Mutations in a nanobody against alpha-ribazole phosphatase

The target was alpha-ribazole phosphatase from Thiotrichaceae.

Target sequence: MQIHLIRHTTPDIATGLCYGQSDVPLASSFLTEKNLILKQLDSEYDAVFSSPLSRCTQLAQQIPTQDYQTDARLLEMDFGAWELQNWNDIEQLNCWMSDFVNIRVESGESFMEMYQRVVAFIEELLANPYQKVAIVTHAGVIRIFWAWILEIPLQNVFRLHVGYGEIYRLNLSRQKEYCSIGLI

Starting nanobody (VHH), numbered sequentially along the chain: QVKLEESGGGLVQAGGSLRLSCAASERISSSQSVAWFRQAPGAEREFVAVINWGSGSTYYADSVKGRFTISRDNAKVTVYLQMNNLKREDTAVYFCAVGYPSGPPQMPALWEYWGQGTQVTVSS

Modelled complex:
């Protein structure tokens, strides 16, 4: 199955503010970023999936398909009690950074719990007869797709750099030996 | 690939001021950010300040708030760190880095491109 995996366009949010599942608005550059992204995509997809957050749905609704769905498993990490706080004001931050894979944020999730819900989405997606799919989602989800294909330690996922509006080309199979990551 | 070159480091007396520069070899996207980190001998790299290239929005480590100012010059593709009221604890190699915001800026792994660093030494 060919996957075109897309990070949402630039959000309008203050530098240093924590957010994951908070529904933050897009920057005024959206139309310009969208037009550049759509020029790089195919003319039609068998299905399009997105995170239900507005920063993902606004782009995903513009991608040509007859089968568009949102899926909550494609949400960014739930930072729980940290949502919309400044990173400097989070006293637990250093402890969390030392083991973000296993440490659950208060009223949120751990990265391991996020990994499990995204992998469940991948496994269900691959049960479908789709040949070409587009997915509009977040940096954390894209890192999980790569970590799942490459079988890398989850503590190393931040070494995978993800830009706004970037398109990542993947080939996914139920047999991981046939999975691949395409270069741009 | 972005190449980053820091300059403006040196020896300065406590209470003095110094201005660091970070020149980028290529344009920085309006959605990218540029950060300063520092590393004292035998310590890990620590976050100092960040600026979003497009918006000019800034964010500082608590240890440097009110003393340090990060700024940019779009035409020169250059980021500055104005360091005032310098303390002995500010002695370190200072690095600039470029990346996209996708987690806490304090996490060095989020930053894709790094400069070679410039030494700042604060004498008593």
């Amino acid at each position: 199955m060919q996957i075109h995996l897309i990070r949402h366009t630039t959000p309008d949010i203050a530098t240093g503010l924590c957010y994951g599942q908070s529904d933050v608005p897009l920057a005024s550059s959206f139309l310009t970023e969208k037009n550049l992204i759509l020029k790089q995509l195919d003319s039609e997809y068998d299905a399009v999936f997105s995170s239900p957050l507005s920063r993902c749905t606004q782009l995903a609704q513009q991608i040509p398909t007859q089968d568009y769905q949102t899926d909550a498993r494609l949400l960014e990490m739930d930072f729980g009690a940290w949502e919309l706080q400044n990173w400097n004001d989070i006293e637990q931050l250093n402890c969390w950074m030392s083991d973000f894979v296993n440490i659950r944020v208060e009223s949120g999730e751990s990265f391991m719990e996020m990994y499990q819900r995204v992998v469940a989405f991948i496994e269900e997606l691959l049960a479908n007869p789709y040949q070409k799919v587009a997915i509009v989602t977040h940096a954390g989800v894209i890192r999980i797709f790569w970590a799942w294909i490459l079988e890398i330690p989850l503590q190393n996922v931040f070494r995978l750099h993800v830009g706004y509006g970037e398109i990542y080309r993947l080939n996914l199979s139920r047999q991981k030996e046939y999975c691949s990551i395409g270069l741009i | 690939q972005v190449k980053l070159e820091e300059s403006g480091g040196g020896l300065v007396q406590a209470g003095g001021s110094l201005r660091l520069s970070c020149a980028a070899s290529e344009r920085i996207s309006s959605s990218q950010s540029v950060a300063w980190f520092r590393q004292a001998p035998g310590a890990e790299r620590e976050f100092v300040a960040v600026i979003n290239w497009g918006s000019g929005s800034t964010y500082y480590a608590d240890s440097v708030k009110g003393r340090f100012t990060i700024s940019r010059d779009n035409a020169k593709v250059t980021v500055y760190l104005q360091m005032n009221n310098l303390k002995r604890e500010d002695t370190a190699v200072y690095f600039c880095a470029v990346g996209y915001p996708s987690g806490p800026p304090q996490m060095p792994a989020l930053w894709e491109y790094w400069g070679q660093g410039t030494q700042v030494t604060v004498s008593s």

All structures and mutation effects described here were computed predictions, not measurements.

1. Variant A109S had a predicted target affinity similar to that of the parent sequence. In the binder's CDR3, A109 had rested against target F158, whereas the more polar serine only grazed F158 and H161. Elsewhere, binder V50 met target T15 and binder Y59 met target N86. The small alanine contact appeared dispensable, but serine offered no advantage and was not kept.

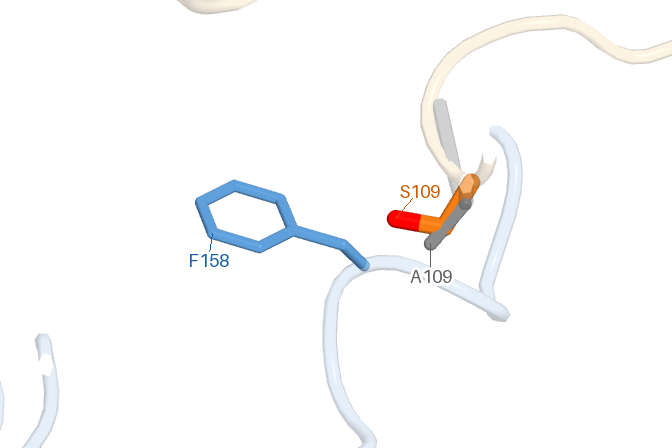
A109S beside target F158, with the old side chain in gray, the new one in orange and the target in blue. In every panel, a dashed line is a polar contact in that particular model; the text goes by what most predictions agree on, which may be fewer bonds.

2. Against the target, the P105M form was predicted to perform far worse than the parent sequence. The CDR3 proline had lain against target W87, while methionine reached toward T15 and G16 instead. Binder S102 lost its hydrogen bond to target R143, and binder Q106 left target L93 and M97. Gains that included a bond from the binder's G103 backbone to W87 did not compensate. Proline, which stayed, probably both fitted the tryptophan ring and held the loop in shape.

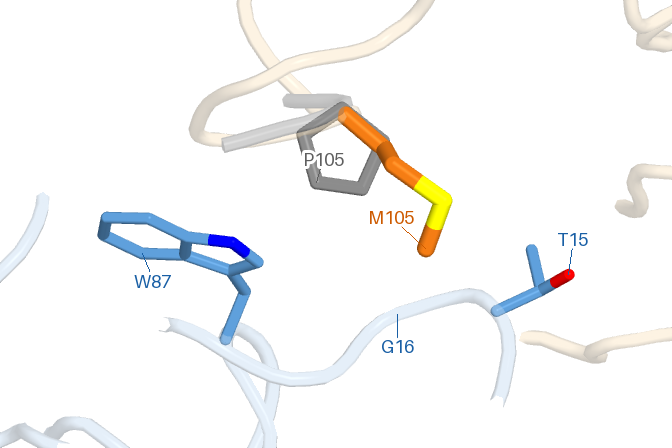
P105M with target residues T15, G16 and W87.

3. With the S102D mutation, the binder was expected to bind about as strongly as the parent sequence. This CDR3 serine had hydrogen-bonded to target R143. Aspartate formed salt bridges with target R7 and R143 and touched A139, and the binder's G103 backbone gained a bond to target W87. An acid is a natural partner for arginines, but the cost of stripping water from the charges may have cancelled the benefit. The mutation was not carried forward.

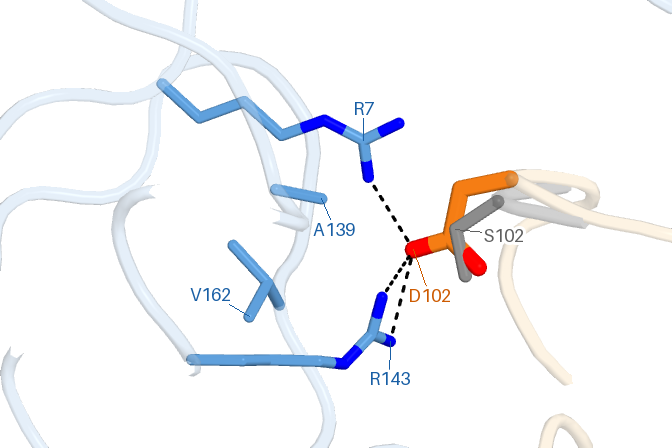
S102D among target residues R7, A139, R143 and V162.

4. For variant P101M, computed affinity was about level with the parent sequence. Both residues hydrogen-bonded to target R7 and Y164 through the CDR3 backbone. Such bonds need no particular side chain as long as the main chain stays in place, which may be why methionine was tolerated. P101 was retained.

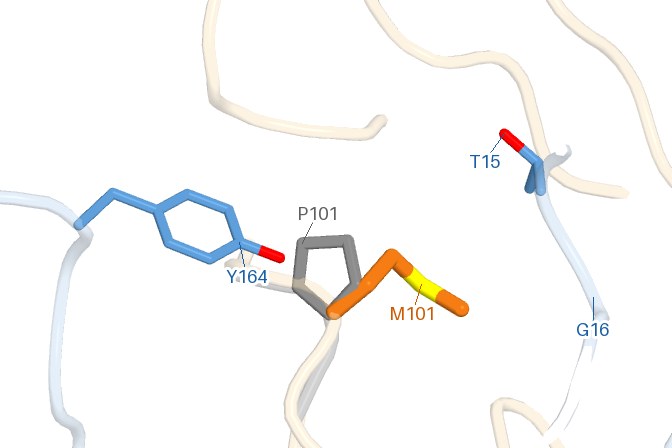
P101M with target residues T15, G16 and Y164.

5. The M107L form was modelled as performing worse against the target than the parent sequence. Leucine kept this CDR3 position in contact with target M97 and F158, but the neighbouring binder residue Q106 lost its contact with target L93. Although both side chains are hydrophobic, the flexible, unbranched methionine may have fitted this surface with less disturbance to the loop. M107 stayed.

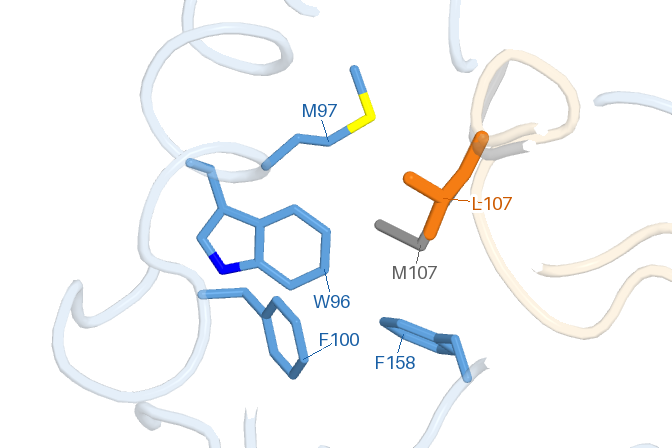
M107L with target residues W96, M97, F100 and F158.

6. Carrying Q106D, the binder was predicted to bind far less strongly than the parent sequence. In CDR3, Q106 had hydrogen-bonded to target N88 while lying against L93 and M97. The shorter aspartate lost the bond and hardly reached the two hydrophobic residues. Lost reach and a charge beside a nonpolar patch were the likely causes, and the mutation was dropped. The binder V50 and Y59 contacts gained in design 1 appeared here too, so they were no sign of improvement in themselves.

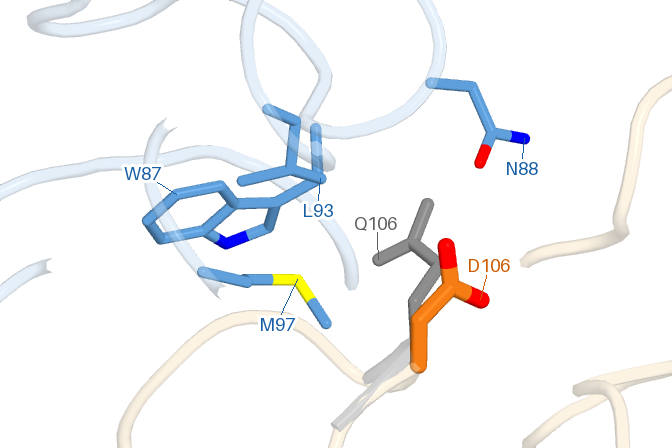
Q106D with target residues W87, N88, L93 and M97.

7. Variant L110E had lower predicted affinity than the parent sequence. Glutamate preserved this CDR3 position's contact with target F158 and added a salt bridge to R143, while binder S31 came away from target T10. The new ion pair apparently did not repay the cost of replacing a hydrophobic side chain next to an aromatic ring. Leucine was kept.

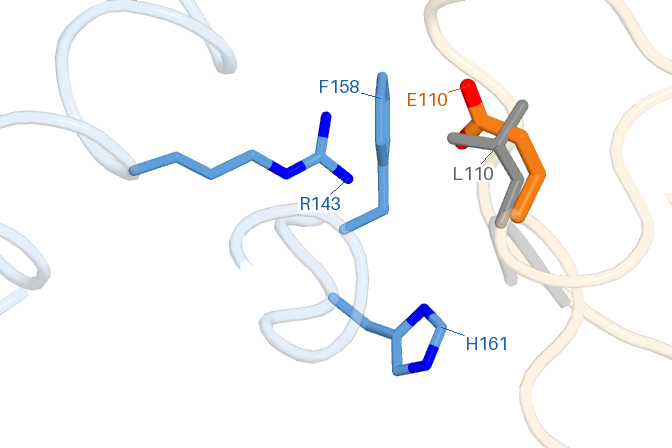
L110E with target residues R143, F158 and H161.

8. Against the target, the S33D form was predicted to perform better than the parent sequence. S33, in CDR1, had made no consistent contact with the target, and aspartate only brushed target T15. Nearby, binder S31 gained a hydrogen bond to target T10. An indirect effect on the shape of CDR1 was possible, but the contacts did not clearly explain the gain. The S33D design became the parent sequence.

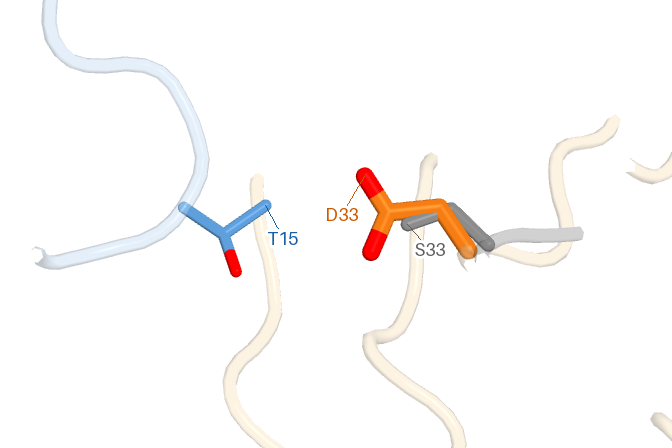
S33D beside target T15.

9. With S102N added, the binder was expected to bind less strongly than the new parent sequence. In that parent, CDR3 residue S102 hydrogen-bonded to target R143 through both its backbone and its side chain. Asparagine merely leaned on R143, and the bond between binder S31 and target T10 also disappeared. The larger amide probably could not reproduce the geometry of the short hydroxyl, and serine remained.

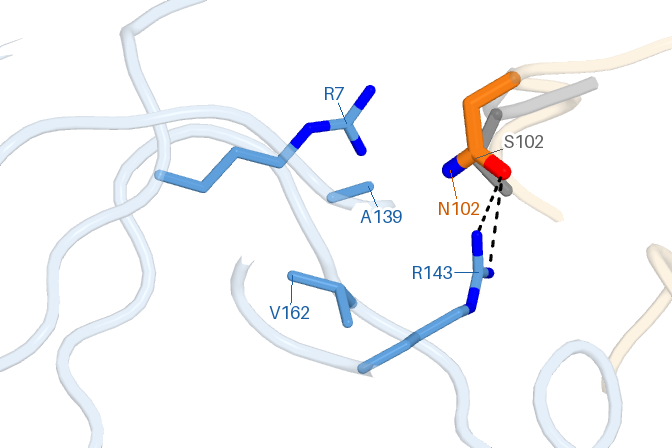
S102N among target residues R7, A139, R143 and V162.

10. Variant S102D, now in the S33D background, had lower computed affinity than the parent sequence. Aspartate again formed salt bridges with target R7 and R143 and touched A139, in place of serine's hydrogen bonds to R143. This time binder P101 lost its backbone bond to R7 and its packing against target Y164, and binder S31 lost its bond to target T10. These losses may explain why a mutation that was neutral in design 3 carried a cost in this background. It was not adopted.

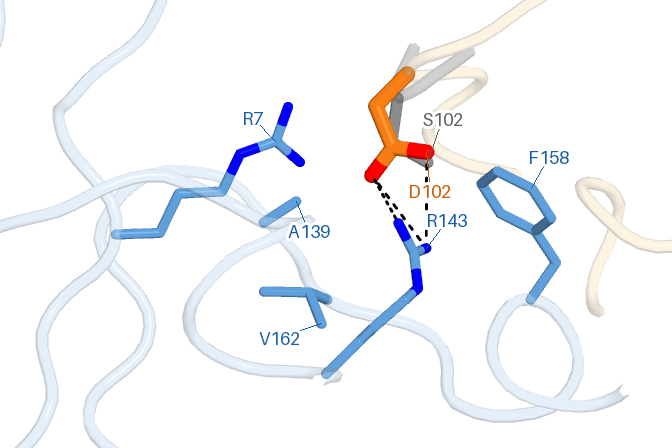
S102D with target residues R7, A139, R143, F158 and V162.

11. The S31G form was modelled as performing better against the target than the parent sequence. This CDR1 serine had hydrogen-bonded to target T10 and sat against T10 and Y164, both of which glycine only skimmed. In CDR2, binder S57 gained a backbone hydrogen bond to target T15. Removing the side chain, or freeing the backbone, may have let the loops settle more comfortably. The result also cast doubt on the lost T10 bond as the cause of the setbacks in designs 9 and 10. The parent sequence became S33D+S31G.

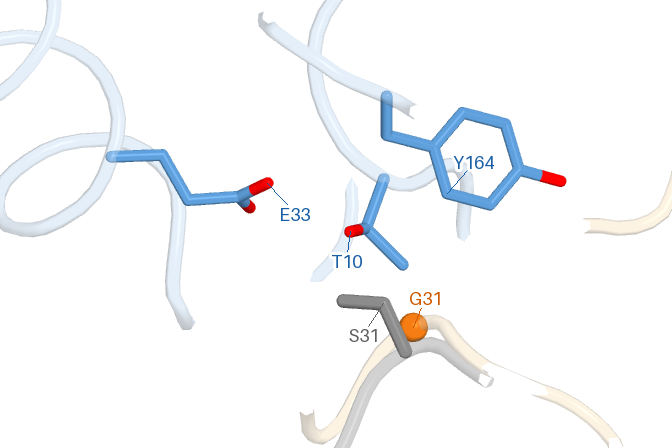
S31G with target residues T10, E33 and Y164.

12. After the P101T mutation, the binder was predicted to bind less strongly than the parent sequence. Threonine kept the CDR3 backbone bond to target R7 and exchanged proline's packing against target Y164 for a backbone bond. Next door, binder S102 lost its backbone bond to target R143. Since methionine had been tolerated in an earlier background, the trouble may have been threonine's branching close to the main chain, or a greater reliance on proline in this parent. P101 stayed.

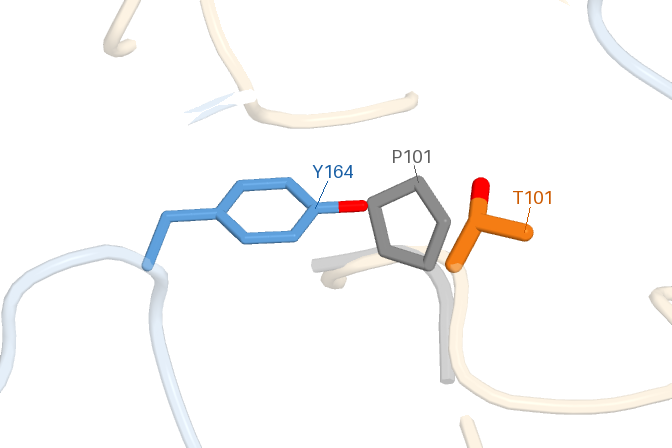
P101T beside target Y164.

13. For variant V50L, predicted affinity was similar to that of the parent sequence. Valine and leucine at this CDR2 position both sat against target T15. Binder S57 lost hydrogen bonding to T15 without an evident penalty, so either those bonds contributed little or the larger side chain made up for them. The parent sequence was unchanged.

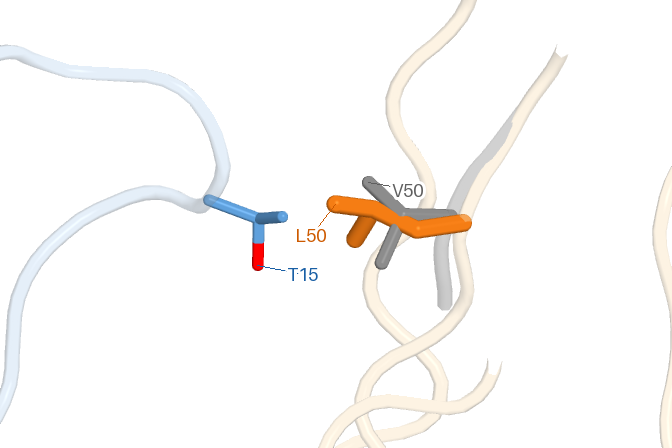
V50L beside target T15.

14. Against the target, the Y100I form was expected to perform worse than the parent sequence. Like tyrosine, isoleucine at this CDR3 position lay against target G163 and Y164. However, backbone hydrogen bonds from binder L110 to target H161 and from binder S57 to target T15 were lost. A flat ring may suit the surface over a glycine better than a branched aliphatic group does, helping to seat the rest of the loop. Tyrosine was retained.

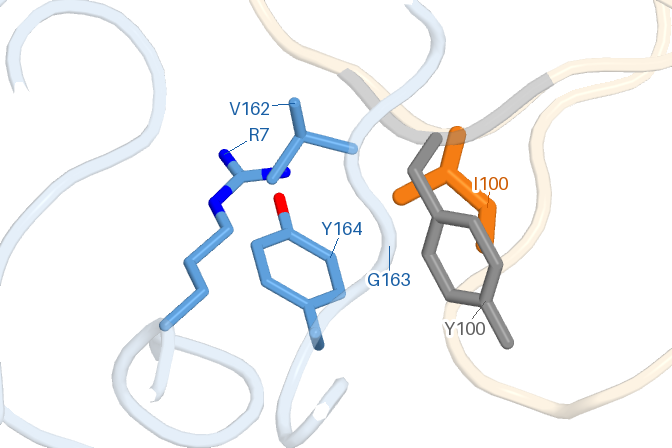
Y100I with target residues R7, V162, G163 and Y164.

15. With Y100Q, the binder was predicted to bind less strongly than the parent sequence. Glutamine kept the contacts with target G163 and Y164 and added a hydrogen bond to the Y164 backbone. Yet binder P101 lost its bond to target R7 and its packing against Y164, and binder S57 again lost its backbone bond to target T15. With both a hydrophobic and a polar replacement falling short, tyrosine's size and aromatic shape seemed to matter, and it was kept.

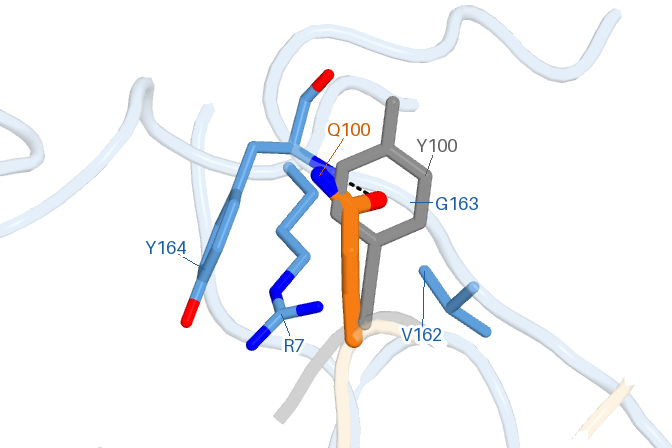
Y100Q with target residues R7, V162, G163 and Y164.

16. Variant L110W had far lower computed affinity than the parent sequence. Tryptophan still met target F158, but this CDR3 position lost its backbone bond to target H161. The backbone bonds from binder S102 to target R143 and from binder S57 to target T15 went too, as did binder Q106's contact with target L93. The bulky indole probably displaced the loop. Together with L110E, this suggested a site for a medium-sized hydrophobic residue, and leucine remained.

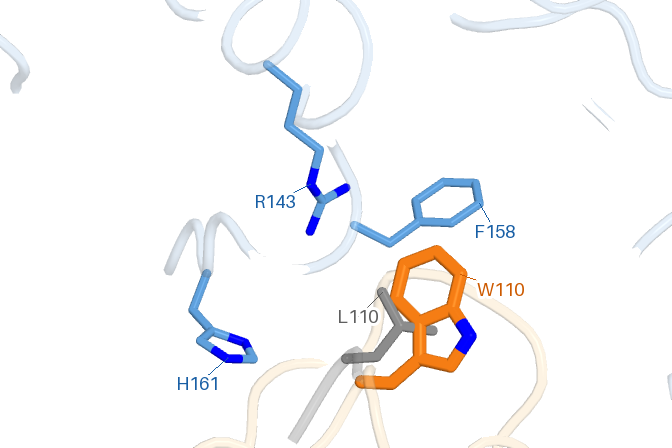
L110W with target residues R143, F158 and H161.

17. The N52Y form was predicted to perform far worse against the target than the parent sequence. In CDR2, N52 had only just reached target T15, whereas tyrosine pressed against T15 and G16. Binder V50 lost its contact with T15, and binder S57 lost hydrogen bonding to the same residue. S57 bonds had been lost harmlessly in design 13, so the likelier explanation was that the large ring crowded the target loop and disturbed the wider fit of CDR2. The mutation was discarded.

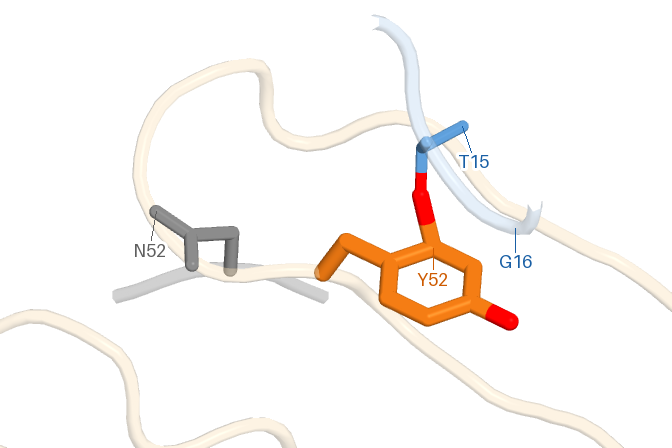
N52Y with target residues T15 and G16.

The best design overall was S31G+S33D. It was predicted to bind far better than the starting nanobody, and its interface was modelled with confidence.

Final sequence: QVKLEESGGGLVQAGGSLRLSCAASERISSGQDVAWFRQAPGAEREFVAVINWGSGSTYYADSVKGRFTISRDNAKVTVYLQMNNLKREDTAVYFCAVGYPSGPPQMPALWEYWGQGTQVTVSS

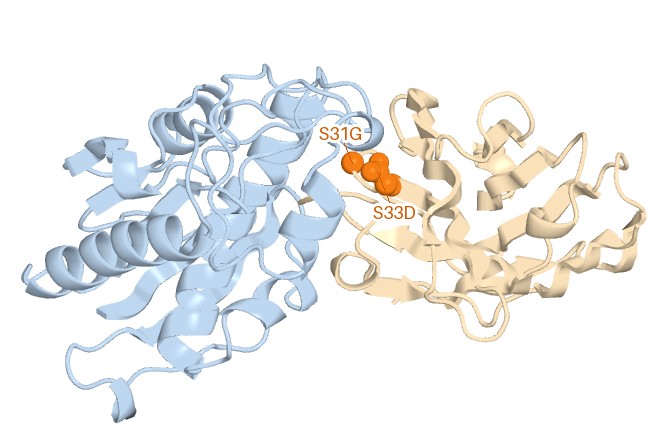
The whole final complex, with the target in pale blue, the binder in pale orange and the S31G+S33D mutations as orange spheres.

The predictions favored a binder that left CDR3 intact to carry most of the interface. Binder P104, which was never varied, sat among target W87, L93, W96 and M97, with the rigid P105 against W87. Binder position 106 favored a long, neutral polar side chain that could bond to target N88 while covering L93 and M97. Around target F158, the preferred binder residues were a flexible methionine at 107 and a medium-sized hydrophobic leucine at 110. An aromatic residue at binder position 100 suited target G163 and Y164, and a small hydroxyl at 102 was the most dependable partner for target R143.

Outside CDR3, binder V50, S57 and Y59 gathered around target T15, while binder Y59 and the Y60 backbone bonded to target N88. Of these, only V50 was mutated, and it accepted leucine. Both predicted gains came from the edge of the interface in CDR1, where glycine at 31 and aspartate at 33 made little direct contact.

The predictions argued against large aromatic residues at binder positions 52 and 110, methionine at 105, a short acid at 106 and, less severely, threonine at 101. Salt bridges to target R7 or R143 never improved a design. On this target, they favored preserving the fit of the existing loops over adding contacts at a single position.